The target is an archaeal MoaD family protein: MIHIQVRVFATLRKYLPAEFTLKIKKGTEIGKLFNLIFNRFPEAKESITSETEKDLYSRYILLKNGRNIVHLEKKKTILEKGDTISIFPPIGGGQLPTVSSF

The starting binder is an antibody Fv, with heavy and light variable domains: VH: EVQLVQSGAEVKKPGESLRISCKGSGYTFTVYDLEWVRQMPGKGLEWMGDILLFESITNYSPSFQGHVTISADKSISTAYLQWSSLKASDTAMYYCARNSFTKGPSFDYWGQGTLVTVSS VL: DIVMTQTPLSLPVTPGEPASISCKSSQSLEGNPLEQRSRTWYLQKPGQSPQLLIYWVSKRYSGVPDRFSGSGSGTDFTLKISRVEAEDVGVYYCQNVFNDQYTFGQGTKLEIK

In silico complex, binder last:
């Protein structure tokens, strides 16, 4: 098992806490992440999935440690111990928040 | 109101089996991980292991691997810690605690403890 | 394996005076944001279960008085009590996550002189 940190932004904060931690199996692909989130926050599942009929990973922007997964292995990108995953809804592309050092 | 209620104190002899329980209420039991912590008399806290209740996955501290079994019955919101053969060194207070992912990882609610005494 | 070392182990304090408890990890937390963030403090009052006091290094849990504060730097993190009250007696434990396991410090017993 490994721990990762998840940060959600903008309208996702209506349904999910802004920040939370998940304990997951080592070797888990990011393509499983929304299911893992919904296992912990089942009330968010219906609200988020009703906003889109398509694959959530094609609609939302996911960053692994500040890097967009489209520049990695996409849904096959492996989640690693201590990763920070940032999730942004599909809003106008110039509005992503500045990532600060922790 | 979130509560973790543990089974009562136990007095046992070496070699006997034992299962103690931790019942959660006031929250959706399966969406939080449940932790077991040992406190030997006059000593500090030691993490024993946990159960990821949604996935039914158990994890153990290396010090406790093979010495205890963690399990749960989701239908009654109850987790268990059990020994097949108790030793005198198992004399301790045992706590269950809920792991908060939104403040986490941190143990935000604790059971009242179960005192286990193992003596001949 | 990784050890969390608390100092002091015993802390007699006069009421109204400050107290400080240090917790040090045996390994560096640099480059590990989860371990840096997961620094936690618990209080076990006499005859009671432990209770969450500070999470995420410096965040006070609900109902915790503002005389309690937490901070962290490098391998160290610190709990401070600005003015100790009689109700603060008990054993303080630090905790962190290492190799996805939870590790407690040895405990610091705070007593009134």
């Amino acid at each position: 098992m490994i721990h990762i940190q998840v940060r959600v932004f903008a309208t996702l904060r209506k349904y999910l806490p802004a920040e939370f931690t998940l304990k997951i199996k080592k070797g888990t692909e990011i393509g499983k992440l929304f299911n893992l989130i919904f296992n912990r926050f089942p009330e968010a599942k219906e609200s988020i999935t009703s906003e889109t009929e398509k694959d959530l990973y094609s609609r939302y922007i996911l960053l692994k440690n500040g890097r967009n997964i489209v520049h990695l292995e996409k849904k096959k990108t492996i989640l690693e111990k201590g990763d920070t995953i940032s999730i942004f809804p599909p809003i106008g592309g110039g509005q992503l928040p500045t990532v600060s050092s922790f | 109101e979130v509560q973790l209620v543990q089974s009562g104190a136990e007095v046992k002899k070496p070699g006997e089996s034992l299962r103690i329980s931790c019942k959660g209420s006031g929250y959706t039991f399966t969406v939080y991980d449940l932790e077991w912590v040992r406190q030997m008399p006059g000593k500090g806290l030691e993490w024993m292991g946990d159960i990821l209740l949604f996935e039914s996955i158990t994890n153990y501290s290396p010090s406790f691997q093979g010495h205890v079994t963690i399990s749960a019955d989701k239908s009654i919101s109850t987790a268990y810690l059990q020994w097949s053969s108790l030793k005198a060194s198992d004399t301790a207070m045992y706590y269950c605690a809920r792991n908060s992912f939104t403040k986490g990882p941190s143990f935000d609610y604790w059971g009242q403890g179960t005192l286990v005494t193992v003596s001949s | 394996d990784i050890v969390m070392t608390q100092t002091p182990l015993s802390l007699p304090v006069t009421p109204g005076e400050p107290a400080s408890i240090s917790c040090k990890s045996s390994q560096s937390l640099e480059g590990n944001p989860l371990e840096q963030r997961s620094r936690t403090w618990y209080l076990q009052k006499p005859g009671q279960s432990p209770q969450l006091l500070i999470y995420w290094v410096s965040k006070r849990y609900s109902g915790v008085p503002d005389r309690f504060s937490g901070s962290g730097s490098g391998t160290d993190f610190t709990l401070k009590i600005s003015r100790v009250e009689a109700e603060d007696v008990g054993v303080y434990y630090c905790q962190n996550v290492f190799n996805d396991q939870y590790t407690f410090g040895q405990g610091t017993k705070l007593e009134i002189k």

Residues are numbered sequentially along each chain, and antibody residues are labelled heavy or light. The site spans target strands carrying H3, Q5, E19, T21 and K23, a helical stretch around N39 and R40, and loop residues such as M1 and K81. The heavy chain meets target K23 and R40 with acidic side chains, while the light chain gathers around target H3. None of these antibodies has been made or tested, so all structures and binding effects are predictions.

The starting sequence is the initial working design, the baseline for comparison. The first edit is light N99→D in CDR-L3, and predicted binding is essentially unchanged. A hydrogen bond to target K81 becomes a salt bridge, and the backbone gains a hydrogen bond to target H3. Other contacts form too, but neighbouring light D100 loses some with target I2 and H3, so the changes may cancel. The edit is not kept.

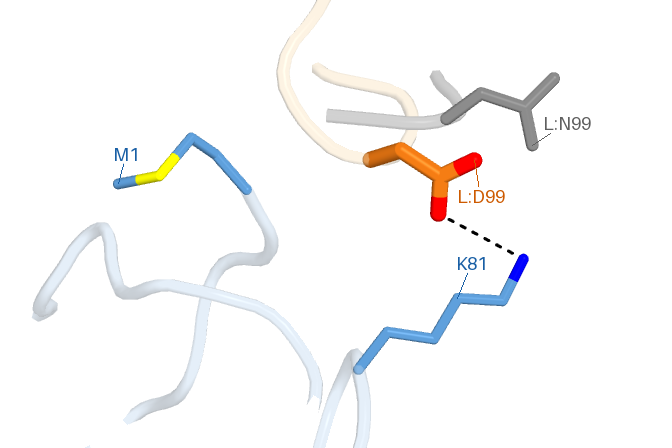
Light N99→D beside target M1 and K81, with the old side chain gray, the new one orange and target residues blue. Here and below, any dashes link polar atoms that lie close in one sampled model; only those that persist from model to model count as bonds in the text.

With light D100→N, next door in CDR-L3, predicted affinity is lower. The aspartate lies against target M1, I2 and H3 and hydrogen bonds to that histidine. Asparagine is similar in size but uncharged, which could weaken the pairing, though the variant has no reliable structure to confirm this. The aspartate stays.

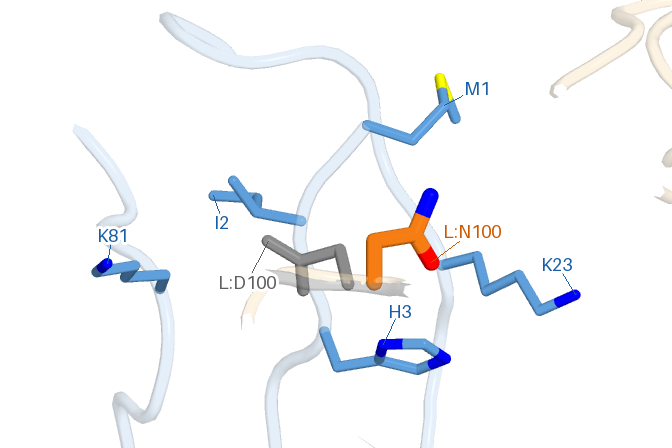
Light D100→N with target M1, I2, H3, K23 and K81.

The design carrying heavy V31→W in CDR-H1 is expected to be a much weaker binder. Valine rests against R40 and P42 on the target helix. The new complex cannot be modelled with confidence, but tryptophan may simply be too bulky for this space. The working design keeps valine.

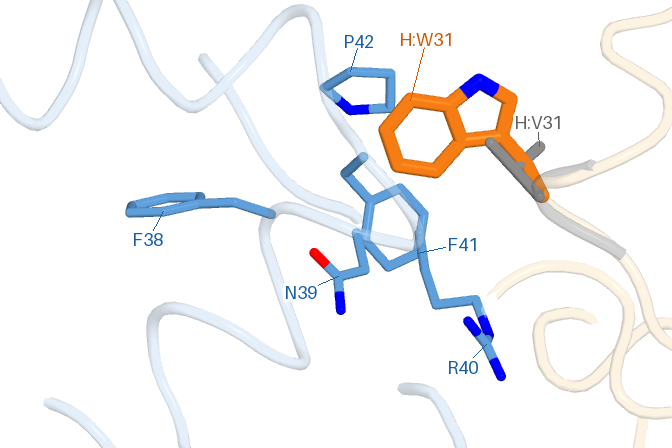
Heavy V31→W laid onto the earlier design's pose, near target N39, R40, F41 and P42.

Heavy F101→Y in CDR-H3 comes together with light R37→Y in CDR-L1, and predicted binding is sharply reduced. The phenylalanine contacts target T21 and R40, pairing its backbone with that of T21. The arginine hydrogen bonds to target Q5 and forms a salt bridge with target E19. An added hydroxyl might crowd the first site, and the second loses its positive charge. The resulting geometry is uncertain and neither edit can be blamed alone, so both are dropped.

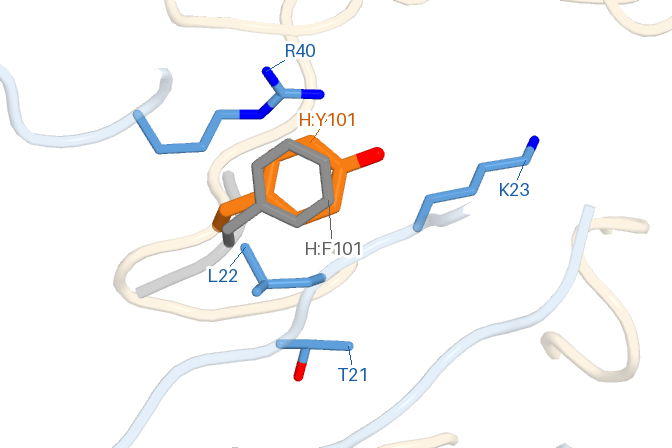
Heavy F101→Y overlaid on the earlier design's pose, with target T21, L22, K23 and R40.

Light D100→Y in CDR-L3 is predicted to be helpful. Tyrosine gives up the aspartate's hydrogen bonds to target H3, but still covers target M1, I2 and H3 and now reaches K23. That lysine also gains salt bridges with heavy D33 and heavy E35. The broad ring may help settle it among those acids. This becomes the working design.

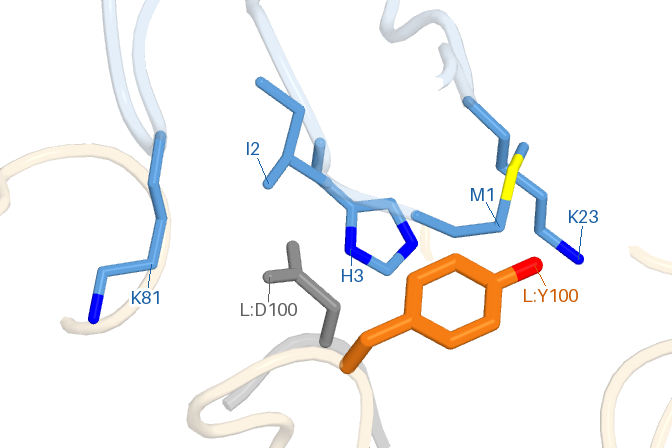
Light D100→Y among target M1, I2, H3, K23 and K81.

In CDR-H2, heavy F54→H leaves predicted affinity about level. Histidine leans on target N39 just as phenylalanine does, suggesting that a more polar ring can do the same job. The edit is not carried forward.

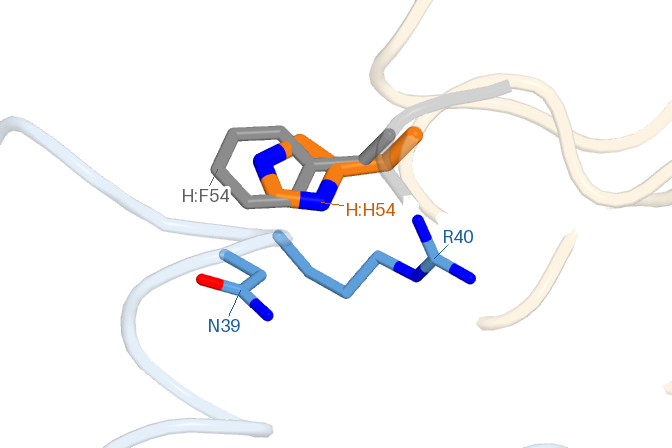
Heavy F54→H next to target N39 and R40.

Combining heavy E55→L in CDR-H2 with light W56→P in CDR-L2 is predicted to be very harmful. The glutamate forms a salt bridge with target R40, which leucine cannot do. The tryptophan only grazes target E19, but proline could distort its loop. No dependable model of the complex emerges, and either edit or both could be responsible. Neither is kept.

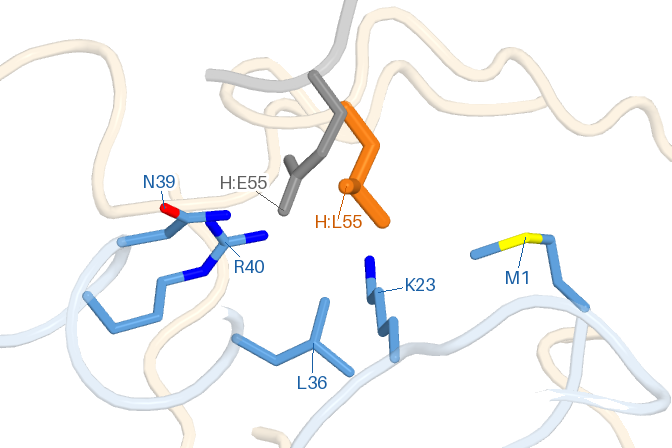
Heavy E55→L placed on the earlier design's pose, near target K23, L36, N39 and R40.

After light L34→N in CDR-L1, predicted affinity is far lower. In the working design, leucine nestles among target H3, I4, T21 and G82. Where asparagine would sit is unclear, but a polar amide is probably a poor substitute for a hydrophobic side chain on this patch. Leucine remains.

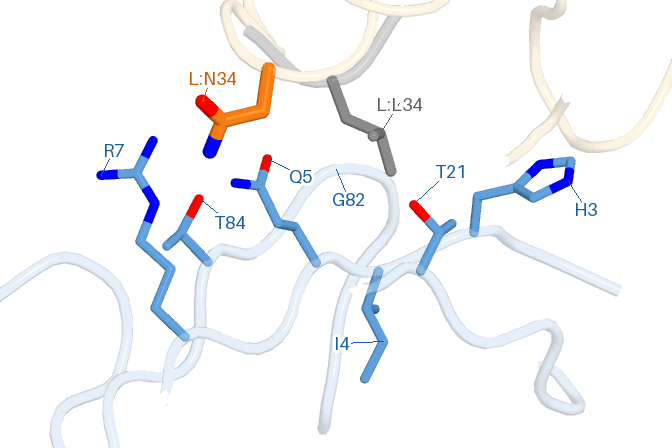
Light L34→N superimposed on the earlier design's pose, with target residues including H3, I4, T21 and G82.

Heavy E35→D in CDR-H1 is predicted to be harmless, with no real gain. The shorter acid loses the salt bridge to target K23 and only just reaches that residue. Heavy D33 and heavy D50 also pair with this lysine in the working design, which may explain the tolerance. Glutamate is retained.

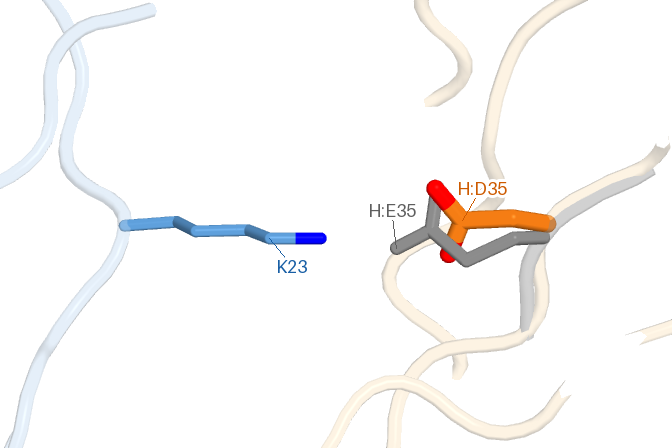
Heavy E35→D and target K23.

With light Y100→M in CDR-L3, the design is expected to be a far weaker binder. Tyrosine spreads across target M1, I2, H3 and K23, while the methionine variant cannot be placed reliably. Since asparagine also fares poorly here, the position may reward either a broad ring or, less strongly, aspartate's charged hydrogen bonding. A flexible hydrophobic chain offers neither, and tyrosine stays.

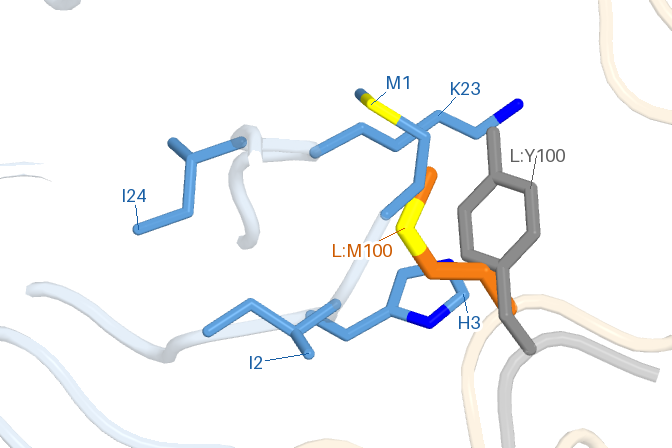
Light Y100→M laid over the earlier design's pose, beside target M1, I2, H3, K23 and I24.

Predicted binding is roughly unchanged by heavy F54→V in CDR-H2. Valine preserves the contact with target N39 and also touches target R40, so an aromatic ring appears unnecessary here. The working design keeps phenylalanine.

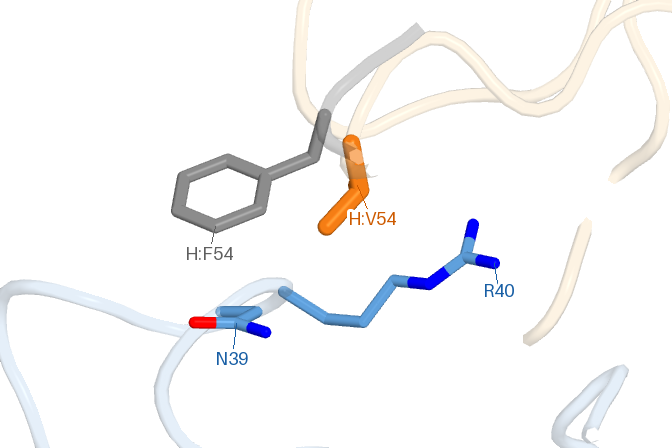
Heavy F54→V with target N39 and R40.

With heavy P105→D in CDR-H3, predicted binding is improved. Proline sits against target H3 in the working design, whereas aspartate hydrogen bonds to target T21. The backbone of heavy G104 loses its own hydrogen bond to that threonine. A carboxylate may be the better partner, though removing proline could also let the loop relax. The edit joins the working design.

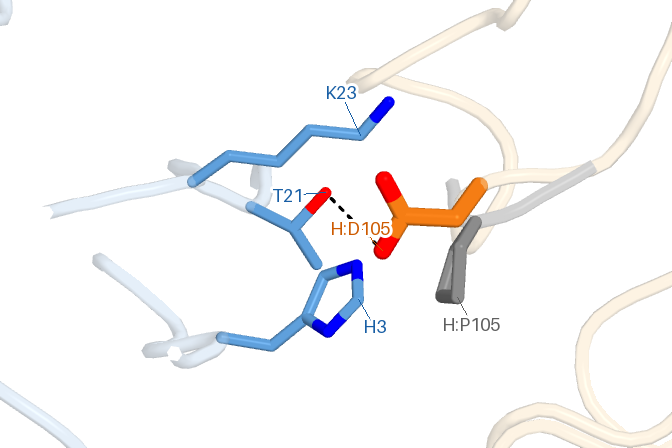
Heavy P105→D near target H3, T21 and K23.

Light E30→V and light P33→E change CDR-L1 together, and predicted affinity is higher. Neither position makes a lasting contact with the target before or after, so direct contacts do not explain the gain. Nearby light E35, however, acquires a salt bridge with target K81, perhaps because the loop shifts. The credit cannot be divided between the edits, and both are carried forward.

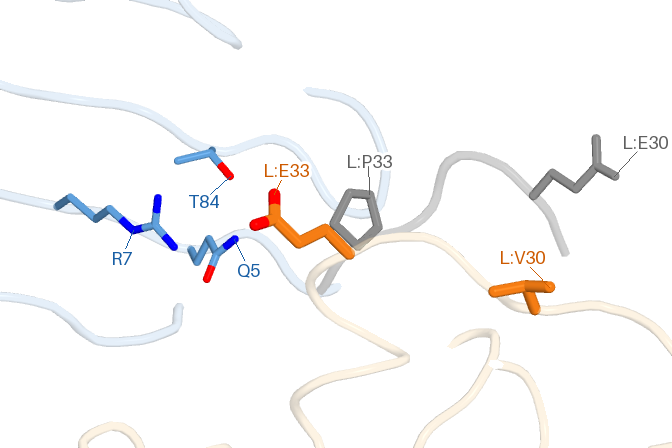
Light P33→E and light E30→V, shown with target Q5, R7 and T84.

On this updated working design, light N99→D in CDR-L3 is predicted to be neutral. The hydrogen bond to target K81 again turns into a salt bridge. The added attraction may be offset by the cost of drawing a charge away from water. Asparagine stays.

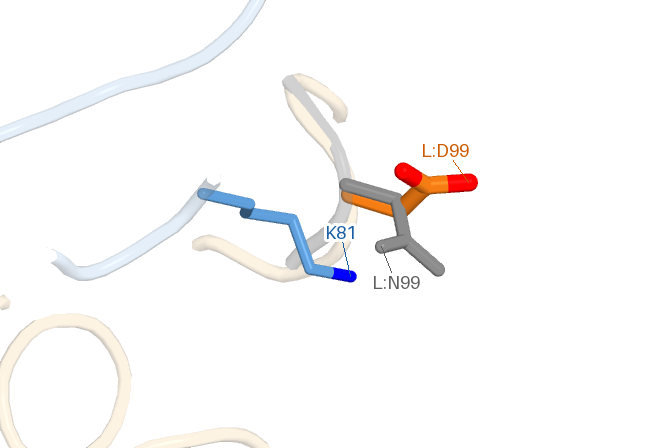
Light N99→D beside target K81.

Heavy F54→D in CDR-H2 is predicted to be strongly harmful. Aspartate still touches target N39 and forms a salt bridge with target R40, but heavy E55 loses its bridge to that arginine. The adjacent acids may repel each other and compete for the same partner. Because histidine and valine are tolerated, charge is a likelier cause than loss of the ring. The edit is discarded.

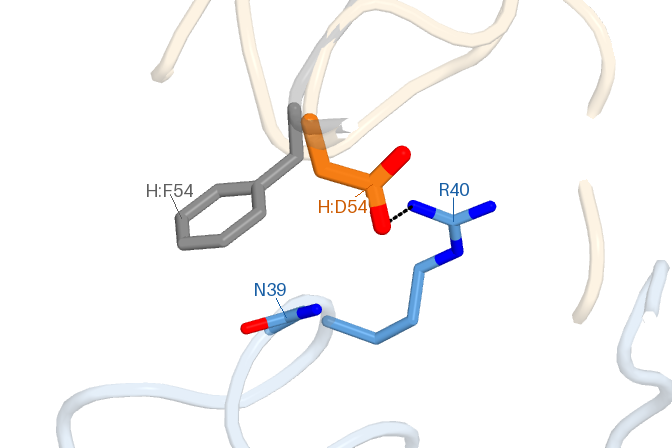
Heavy F54→D alongside target N39 and R40.

The best design overall carries light D100→Y, heavy P105→D, light E30→V and light P33→E, and is expected to be a much stronger binder than the start, with a confidently modelled interface.

Its sequence is: VH: EVQLVQSGAEVKKPGESLRISCKGSGYTFTVYDLEWVRQMPGKGLEWMGDILLFESITNYSPSFQGHVTISADKSISTAYLQWSSLKASDTAMYYCARNSFTKGDSFDYWGQGTLVTVSS VL: DIVMTQTPLSLPVTPGEPASISCKSSQSLVGNELEQRSRTWYLQKPGQSPQLLIYWVSKRYSGVPDRFSGSGSGTDFTLKISRVEAEDVGVYYCQNVFNYQYTFGQGTKLEIK

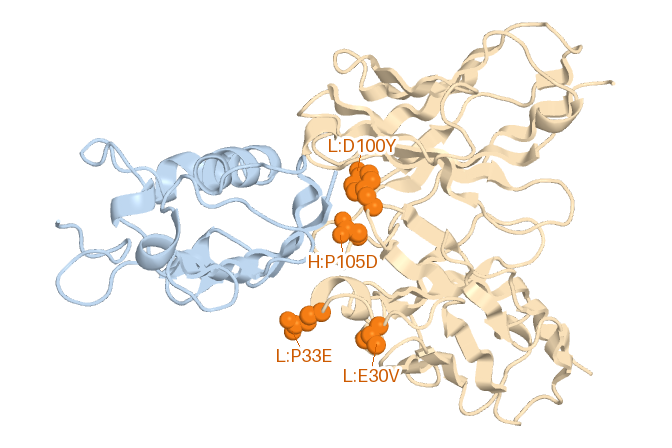
The whole final complex, with the target pale blue, the binder pale orange and side chains that differ from the start as orange spheres.

Against this target, the predictions favor acids around target K23 and R40, supplied by heavy D33, E35, D50 and E55, with a shorter acid tolerated at heavy 35. They favor tyrosine at light 100, spanning the target's N-terminus and K23, hydrophobic leucine at light 34, and a compact side chain at heavy 31. Target T21 suits a hydrogen bond acceptor at heavy 105, alongside its backbone pairing with heavy F101. Light R37 and light E35 provide opposite charges for target E19 and K81, although their individual contributions are not isolated.

The predictions argue against great bulk at heavy 31, a polar amide at light 34, asparagine or methionine at light 100, and an acid at heavy 54, which otherwise accepts varied uncharged side chains. They also disfavor the paired tyrosines at heavy 101 and light 37, and leucine at heavy 55 combined with proline at light 56. A new salt bridge does not by itself raise predicted affinity, so it has to be weighed against the contacts it displaces.